# Fitting a minibinder against the helix, strand and tail of a Nudix hydrolase

The surface covered by this binder was a largely nonpolar patch on a Nudix hydrolase domain-containing protein from Actinomycetota, where a helix, a strand and the C-terminal tail came together. The 65-residue minibinder laid its first helix across the patch, with its loops and third helix reaching the edges.

Target sequence: MTVIDRRAGRVLLLDRAGRVLLLHGGDPARPGKHWWFTPGGGLEPGETVAEAAARELFEETGLRARAGDLGAPVWRELTEFEFDGGHYRQDQEFFVLRVAEWQVDTAGMDATEQLTITEHRWWSAAEIEASTEEIFPRELATLLRAVSAGEVV

Starting binder sequence: SREEELRIIAAALQIGMLRYPEFAERMARKFGIKEEPPDFFGYPEEKLEELYRELQEFLREKRRQ

Predicted structure:
């Protein structure tokens, strides 16, 4: 088993209605395993977490943001998952970015992402709670409701 | 439900501590909470309510400034 310790930056990209953008993808090593997740990914050498979050956001959605526009993270977790034969232990931070609306542009995805990420969708907290699909982070609906209360972000 | 409300409060406290160093400092000073942040989801209801009132007051103060 390959164990990979990684840091990552992720973005809760919120539209005017408070829905979050999620990507749908699978594990090439485990056919039939699919889940929804936020834009984001691992740091490249020399990046801050916010810089990684901004770069991945652009690659995966076409939306350009400066790392400084993401502000302080709103959530941090240590997570473990399997992907493409590797076991990841990932320390990740989530940022909030608001847009009125955005049409996702996938042209910036790399070759692996083009093959493994199959769709994108805007989800409300209610839709996430009602869904039987695997959606990450596990606390996402709660986070959306806390952020939508308007008090802390 | 009440259970859902408490989970939202716990999340809001964690967000507040991550976003606002001044709030994190207040939590350490007034309540002895030095983790950054602790797992508030495991806190009892009465403690969550107490801390949430502090967060709400902090945010009101910040908006006046």

The target's strand presented Val74 and Trp75, its helix Thr142, Arg145 and Ala146, and its tail Glu151, Val152 and Val153. Every structure and outcome here was a computer prediction, and none was measured at the bench. In each round, a script made replacements in the best design so far, the incumbent, and the variant was compared with it.

## Helix 1 and the binder's loops

Round 1 tried I15Y, which was predicted to weaken binding severely. The binder's Ile15, on helix 1, had nestled against the target's Val74 and Val152. With tyrosine the binder could not be placed reliably, perhaps because a large ring with a polar tip overfilled the space between the valines.

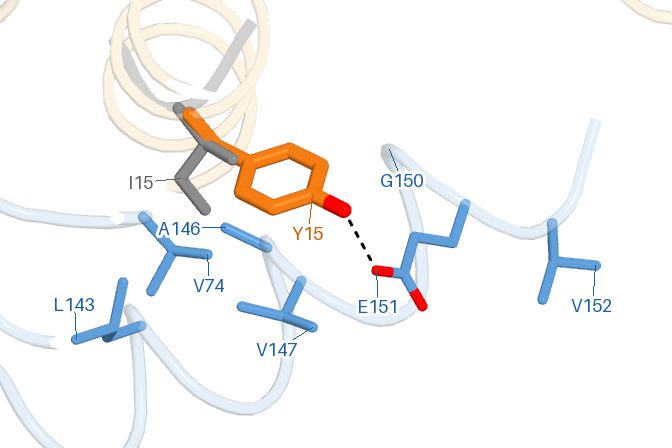
I15Y near the target's Val74, Ala146 and Val152, with the old side chain in gray, the new in orange and target residues in blue. In every panel, a dashed line is a polar contact in that particular model; the text follows the consensus of the predictions, so the two can differ.

Round 2 paired R7I with Y20F and scored far below the incumbent. Arg7, on binder helix 1, had hydrogen-bonded to the target's Thr142, while the loop residue Tyr20 lay against Val152 and hydrogen-bonded to its backbone. Neither new side chain could form such bonds. The pose became uncertain, and the loss could not be assigned to either change.

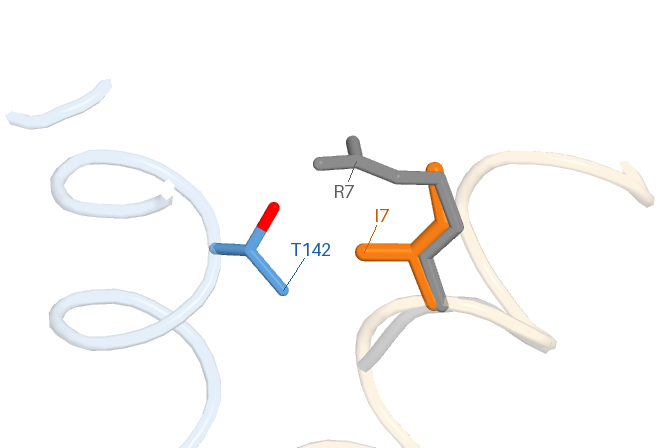
R7I beside the target's Thr142, with the variant laid onto the earlier pose.

In round 3, R7A was predicted to be tolerated, making about no difference, and was not kept. Alanine only grazed the target's Thr142, which picked up a contact with the binder's Phe41. The arginine's hydrogen bond therefore looked dispensable, casting suspicion in round 2 on the missing tyrosine hydroxyl or on isoleucine's shape.

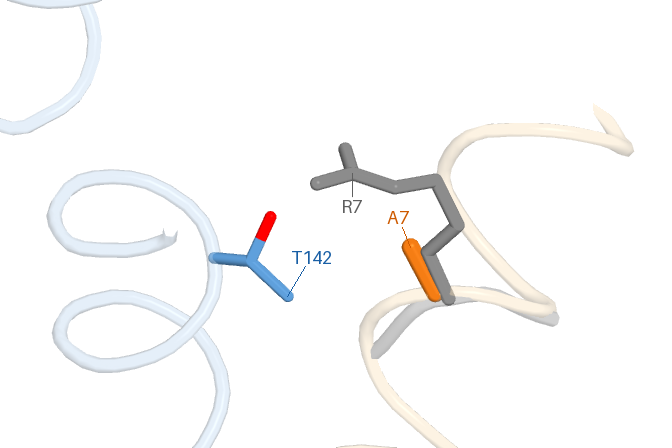
R7A next to the target's Thr142.

G16H and F41M, combined in round 4, were computed to be highly unfavorable. Gly16 on helix 1 had just brushed the target's Val152, and the loop residue Phe41 had leaned on Trp75. No dependable complex emerged. Histidine may have crowded the tail, or methionine may have been a poor substitute for an aromatic ring.

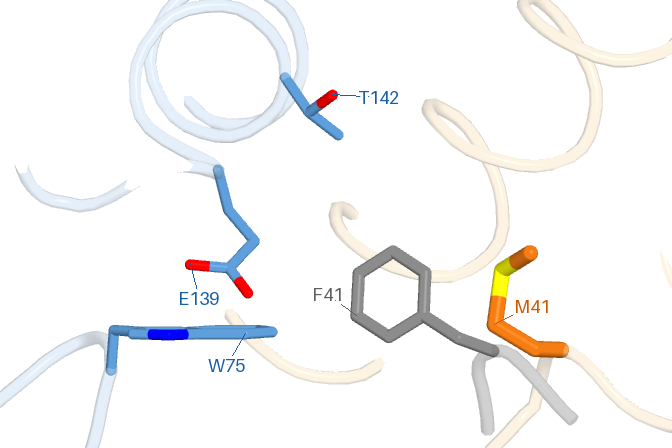
F41M among the target's Trp75, Glu139 and Thr142.

## Along the target's strand and tail

Round 5 brought L18I, which scored level with the incumbent and was set aside. Leu18 on helix 1 had covered the target's Val74 and Trp75, whereas isoleucine met Pro73 and Trp75. Elsewhere, the salt bridge from the binder's Arg63 to the target's Glu151 disappeared. This stretch of strand seemed to accept either nonpolar shape.

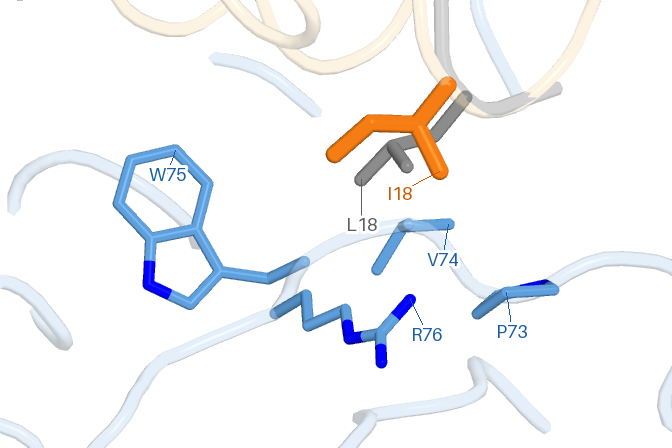
L18I along the target's Pro73, Val74, Trp75 and Arg76.

E4P with Y20K, in round 6, was predicted to diminish binding. The binder's Glu4 had sat near the target's like-charged Glu129, so removing it might have relieved some repulsion. However, proline can disturb a helix, and lysine lacked the ring that Tyr20 had rested on Val152. The binder's position was left in doubt.

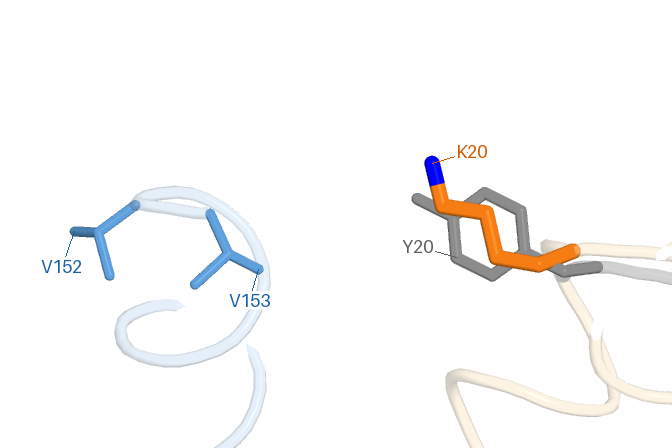
Y20K beside the target's Val152 and Val153.

Round 7 joined I15L to R19K and was predicted to be very damaging. On helix 1, Ile15 had touched the target's Val74 and Val152, and Arg19 had stretched over Ala72, Val74 and Val153. Both replacements preserved the general chemistry, yet no trustworthy pose remained, hinting that exact shape mattered at one or both sites.

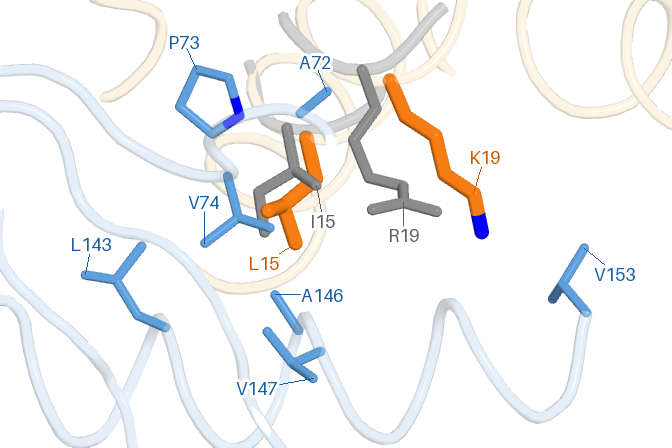
I15L and R19K near the target's Ala72, Val74, Ala146 and Val153.

For round 8, A12G and L59M together were computed to be roughly neutral and were not adopted. Glycine, like alanine before it, skimmed the target's Ala146 and Val152, while methionine on helix 3 sat more loosely against Glu151 and Val152 than leucine had. The binder's Leu18 gained contact with Arg76, and Phe41 with Glu139 and Thr142. That may have offset the loss of the Arg7 hydrogen bond, the Arg63 salt bridge and Tyr20's packing.

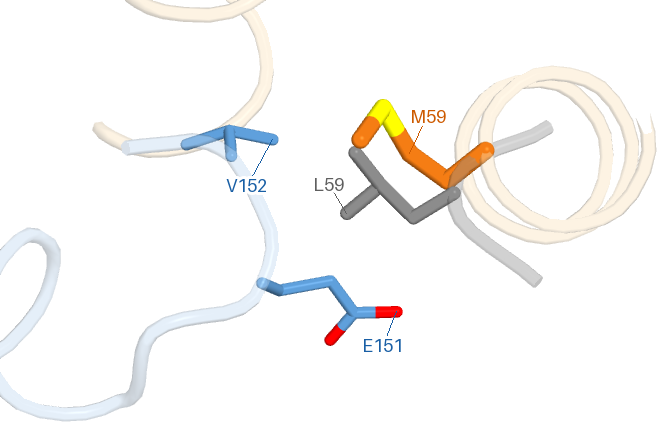
L59M beside the target's Glu151 and Val152.

Round 9 tested R19V, which was predicted to strengthen binding and became the incumbent. Valine gave up arginine's reach to the target's Ala72 but kept Val74 and Val153. A compact nonpolar group plausibly suited those valines better than a long, charged one. The gain came even though the binder's Arg7 lost its bond to Thr142, Leu55 its contact with Val152, and Arg63 its salt bridge.

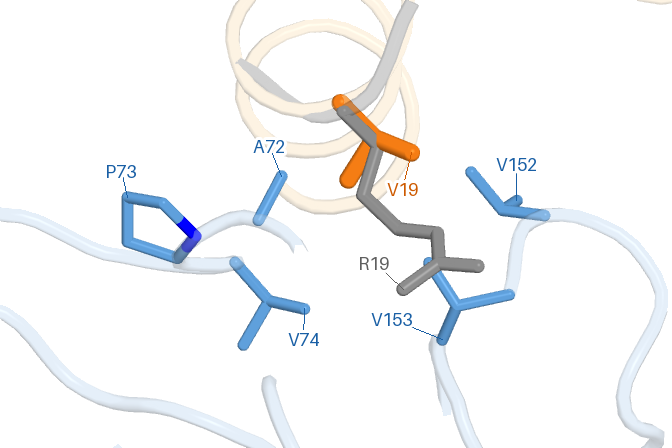
R19V near the target's Ala72, Val74 and Val153.

In round 10, V19L plus R63W scored far below the new incumbent. Val19 had fitted against the target's Val74 and Val153, while Arg63 on helix 3 now hardly reached Glu151. Both replacements added bulk, and either might explain why the binder no longer had a clear placement.

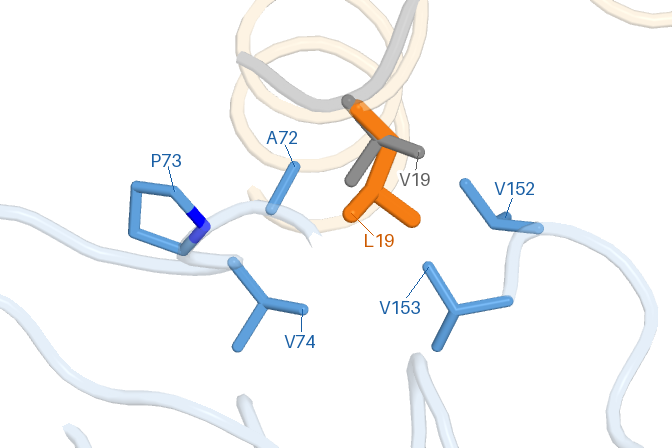
V19L near the target's Val74 and Val153, with the variant superposed on the earlier pose.

## Around the target's Ala146 and Trp75

Round 11 returned to I15Y, now alongside Val19, and it was again predicted to weaken binding sharply. Ile15's contacts with the target's Val74 and Val152 gave way to an unresolved pose. Shortening the nearby residue 19 had apparently not made room for tyrosine.

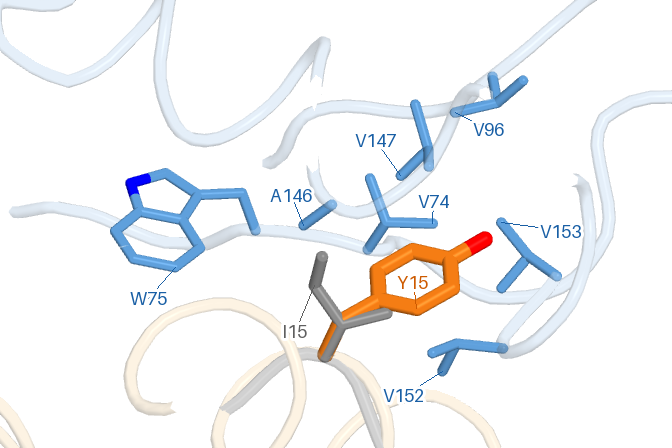
I15Y among the target's Val74, Trp75 and Val152, with the variant laid onto the earlier pose.

I8R, in round 12, was computed to be strongly unfavorable. The binder's Ile8 had pressed against Arg145 and Ala146 on the target's helix, and no credible arrangement was found without it. Arginine probably sacrificed that nonpolar fit while bringing a positive charge close to Arg145.

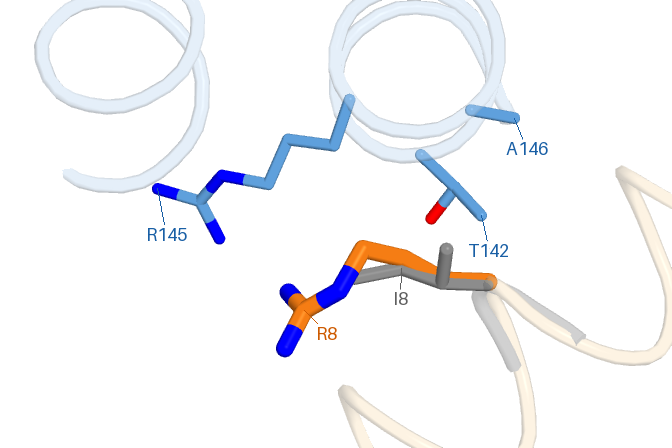
I8R by the target's Thr142, Arg145 and Ala146, with the variant superposed on the earlier pose.

Round 13 combined A11T and L18P, a pair predicted to be severely damaging. The binder's Ala11 had made light contact with the target's Trp75, Thr142, Leu143 and Ala146, and Leu18 had lain on the strand. Threonine may have been too large for that enclosed spot, or proline may have distorted helix 1. The uncertain structure could not distinguish these explanations.

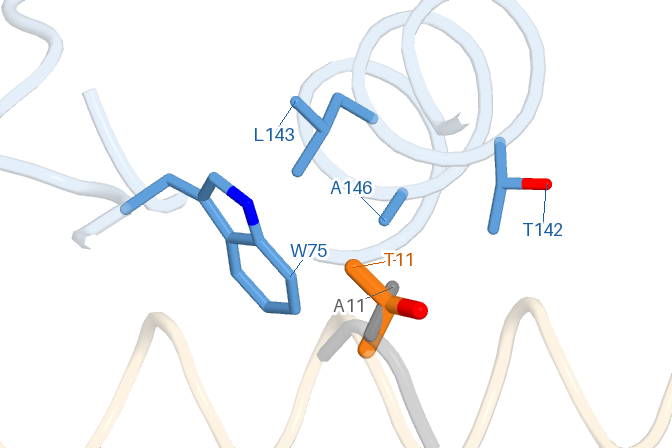
A11T surrounded by the target's Trp75, Thr142, Leu143 and Ala146.

V19F and R63M, in round 14, were predicted to diminish binding greatly. The binder adopted a different pose, with residue 19 leaving Val74 and Val153 for the target's Leu14, Val96 and Arg98, and residue 63 moving from the edge of Glu151 to Gly150. As in round 10, residue 19 may have outgrown its site, though again it had not changed alone.

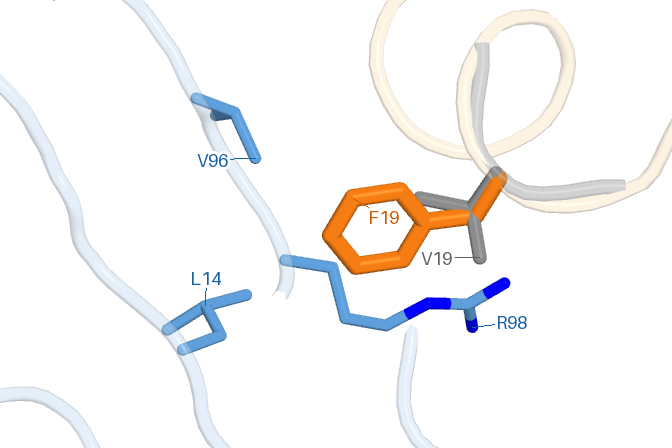
V19F with the target's Leu14, Val96 and Arg98, and the old binder laid onto the variant's pose.

Round 15 made the single replacement F41I, which scored well below the incumbent, a large drop. The binder's Phe41 had rested on the target's Trp75, but isoleucine kept no consistent hold on the target. Being nonpolar was evidently not enough, and the ring's reach and flat face probably mattered.

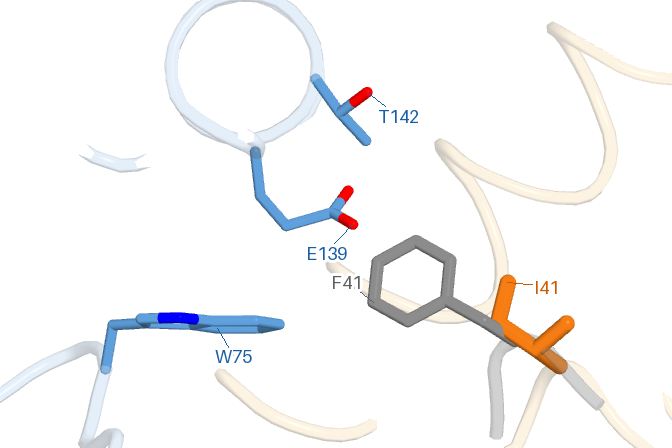
F41I near the target's Trp75, Glu139 and Thr142.

## Binder helices 1 and 3

In round 16, I8Q was predicted to weaken binding drastically. Ile8's fit against the target's Arg145 and Ala146 was again replaced by an unreliable pose. Since glutamine is uncharged, repulsion could not explain both results at this position, and lost nonpolar packing was the likelier shared cause.

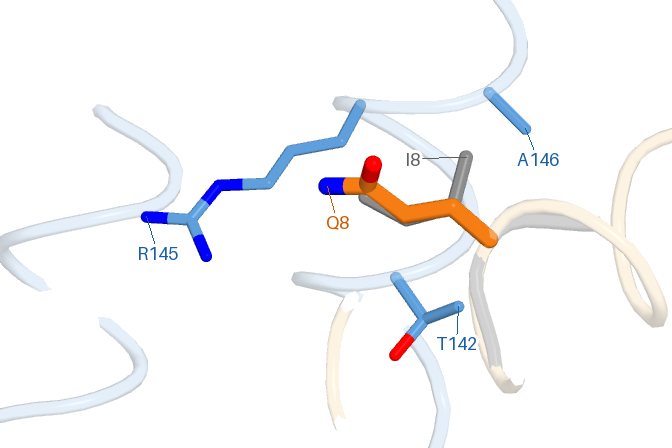
I8Q by the target's Arg145 and Ala146, with the variant laid onto the earlier pose.

Round 17 coupled R7H with A12V and was computed to be very unfavorable. Arg7 had been on the fringe of the target's Glu139 and Thr142, and Ala12 had grazed Ala146 and Val152. In the variant, histidine lay against Trp75 and hydrogen-bonded to the backbone of Arg76, while valine contacted Ala146. These contacts belonged to a different pose and did not explain the decline.

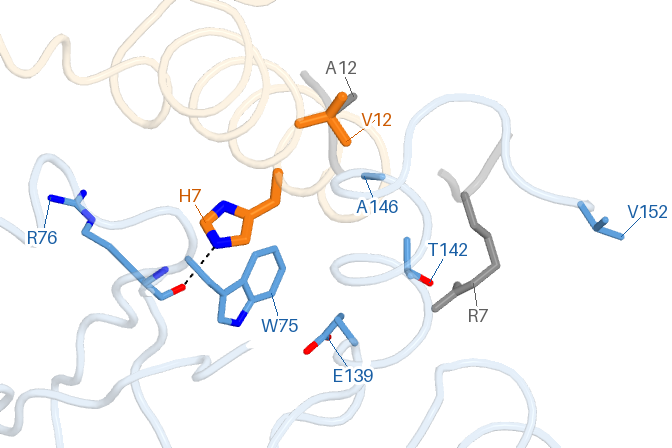
A12V and R7H with the target's Trp75, Arg76, Thr142, Ala146 and Val152.

A12R and Q56R, in round 18, were predicted to boost binding, and both were carried forward. Where alanine had made only slight contact, Arg12 lay along the target's Ala146 and Val152, hydrogen-bonded to the backbone of Arg145 and Ala146, and formed a salt bridge with Glu151. Arginine suits the end of a helix, where backbone carbonyls are often available. The binder's Tyr52 also gained a hydrogen bond to Glu151. Residue 56, on helix 3, had no lasting target contact before or after, making Arg12 the likelier contributor, although it was never tested alone.

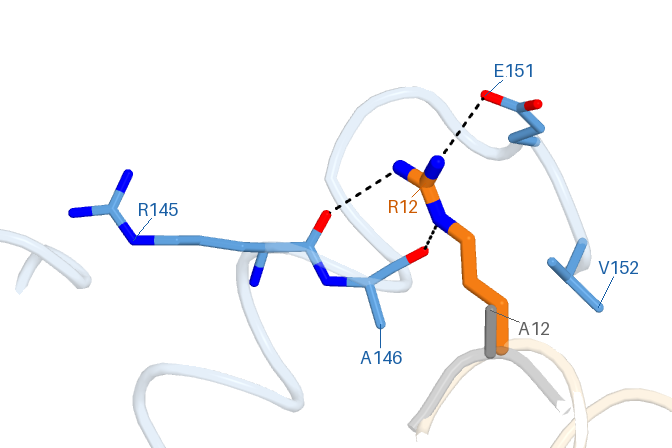
A12R with the target's Arg145, Ala146, Glu151 and Val152.

Round 19 introduced Q14M and L55M, which were predicted to be advantageous and were retained. Like glutamine, Met14 on helix 1 sat against the target's Trp75, but its nonpolar side chain may have matched the indole ring better. On helix 3, Met55 lightly touched Val152, which Leu55 had no longer reached, and the binder's Phe41 gained contact with Glu139. The benefit could not be divided between the two methionines.

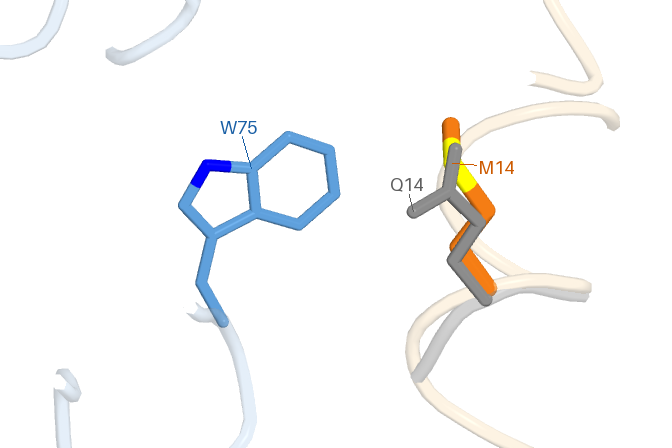
Q14M against the target's Trp75.

## The whole interface

The best design overall came from round 19 and carried A12R, Q14M, R19V, L55M and Q56R. It scored far above the starting binder, with a confidently predicted interface.

Final binder sequence: SREEELRIIAARLMIGMLVYPEFAERMARKFGIKEEPPDFFGYPEEKLEELYREMREFLREKRRQ

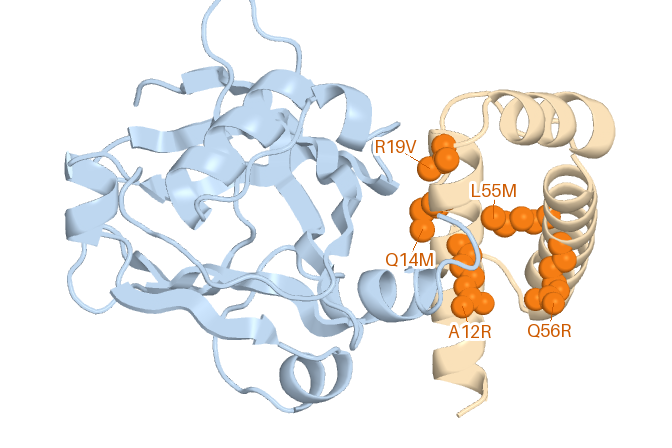
The final complex, with the target in pale blue, the binder in pale orange and side chains differing from the start as orange spheres.

The predictions favored a closely fitted nonpolar face on binder helix 1: Ile8 against the target's Arg145 and Ala146, Ile15 between Val74 and Val152, leucine or isoleucine at 18 over the strand, and a compact Val19 against Val74 and Val153. The target's Trp75 was best served by the aromatic Phe41, probably helped by Met14. Among polar contacts, the favored design used Arg12 to engage the helix backbone and Glu151, and kept Tyr20's hydrogen bond to the Val152 backbone. The bonds from the binder's Arg7 and Arg63 appeared expendable.

The clearest things to avoid, by these predictions, were polar or charged side chains at binder position 8, tyrosine at 15 and isoleucine at 41. Paired replacements also argued, less conclusively, against enlarging Ala11, Gly16 or Val19, replacing Tyr20, or putting proline into helix 1.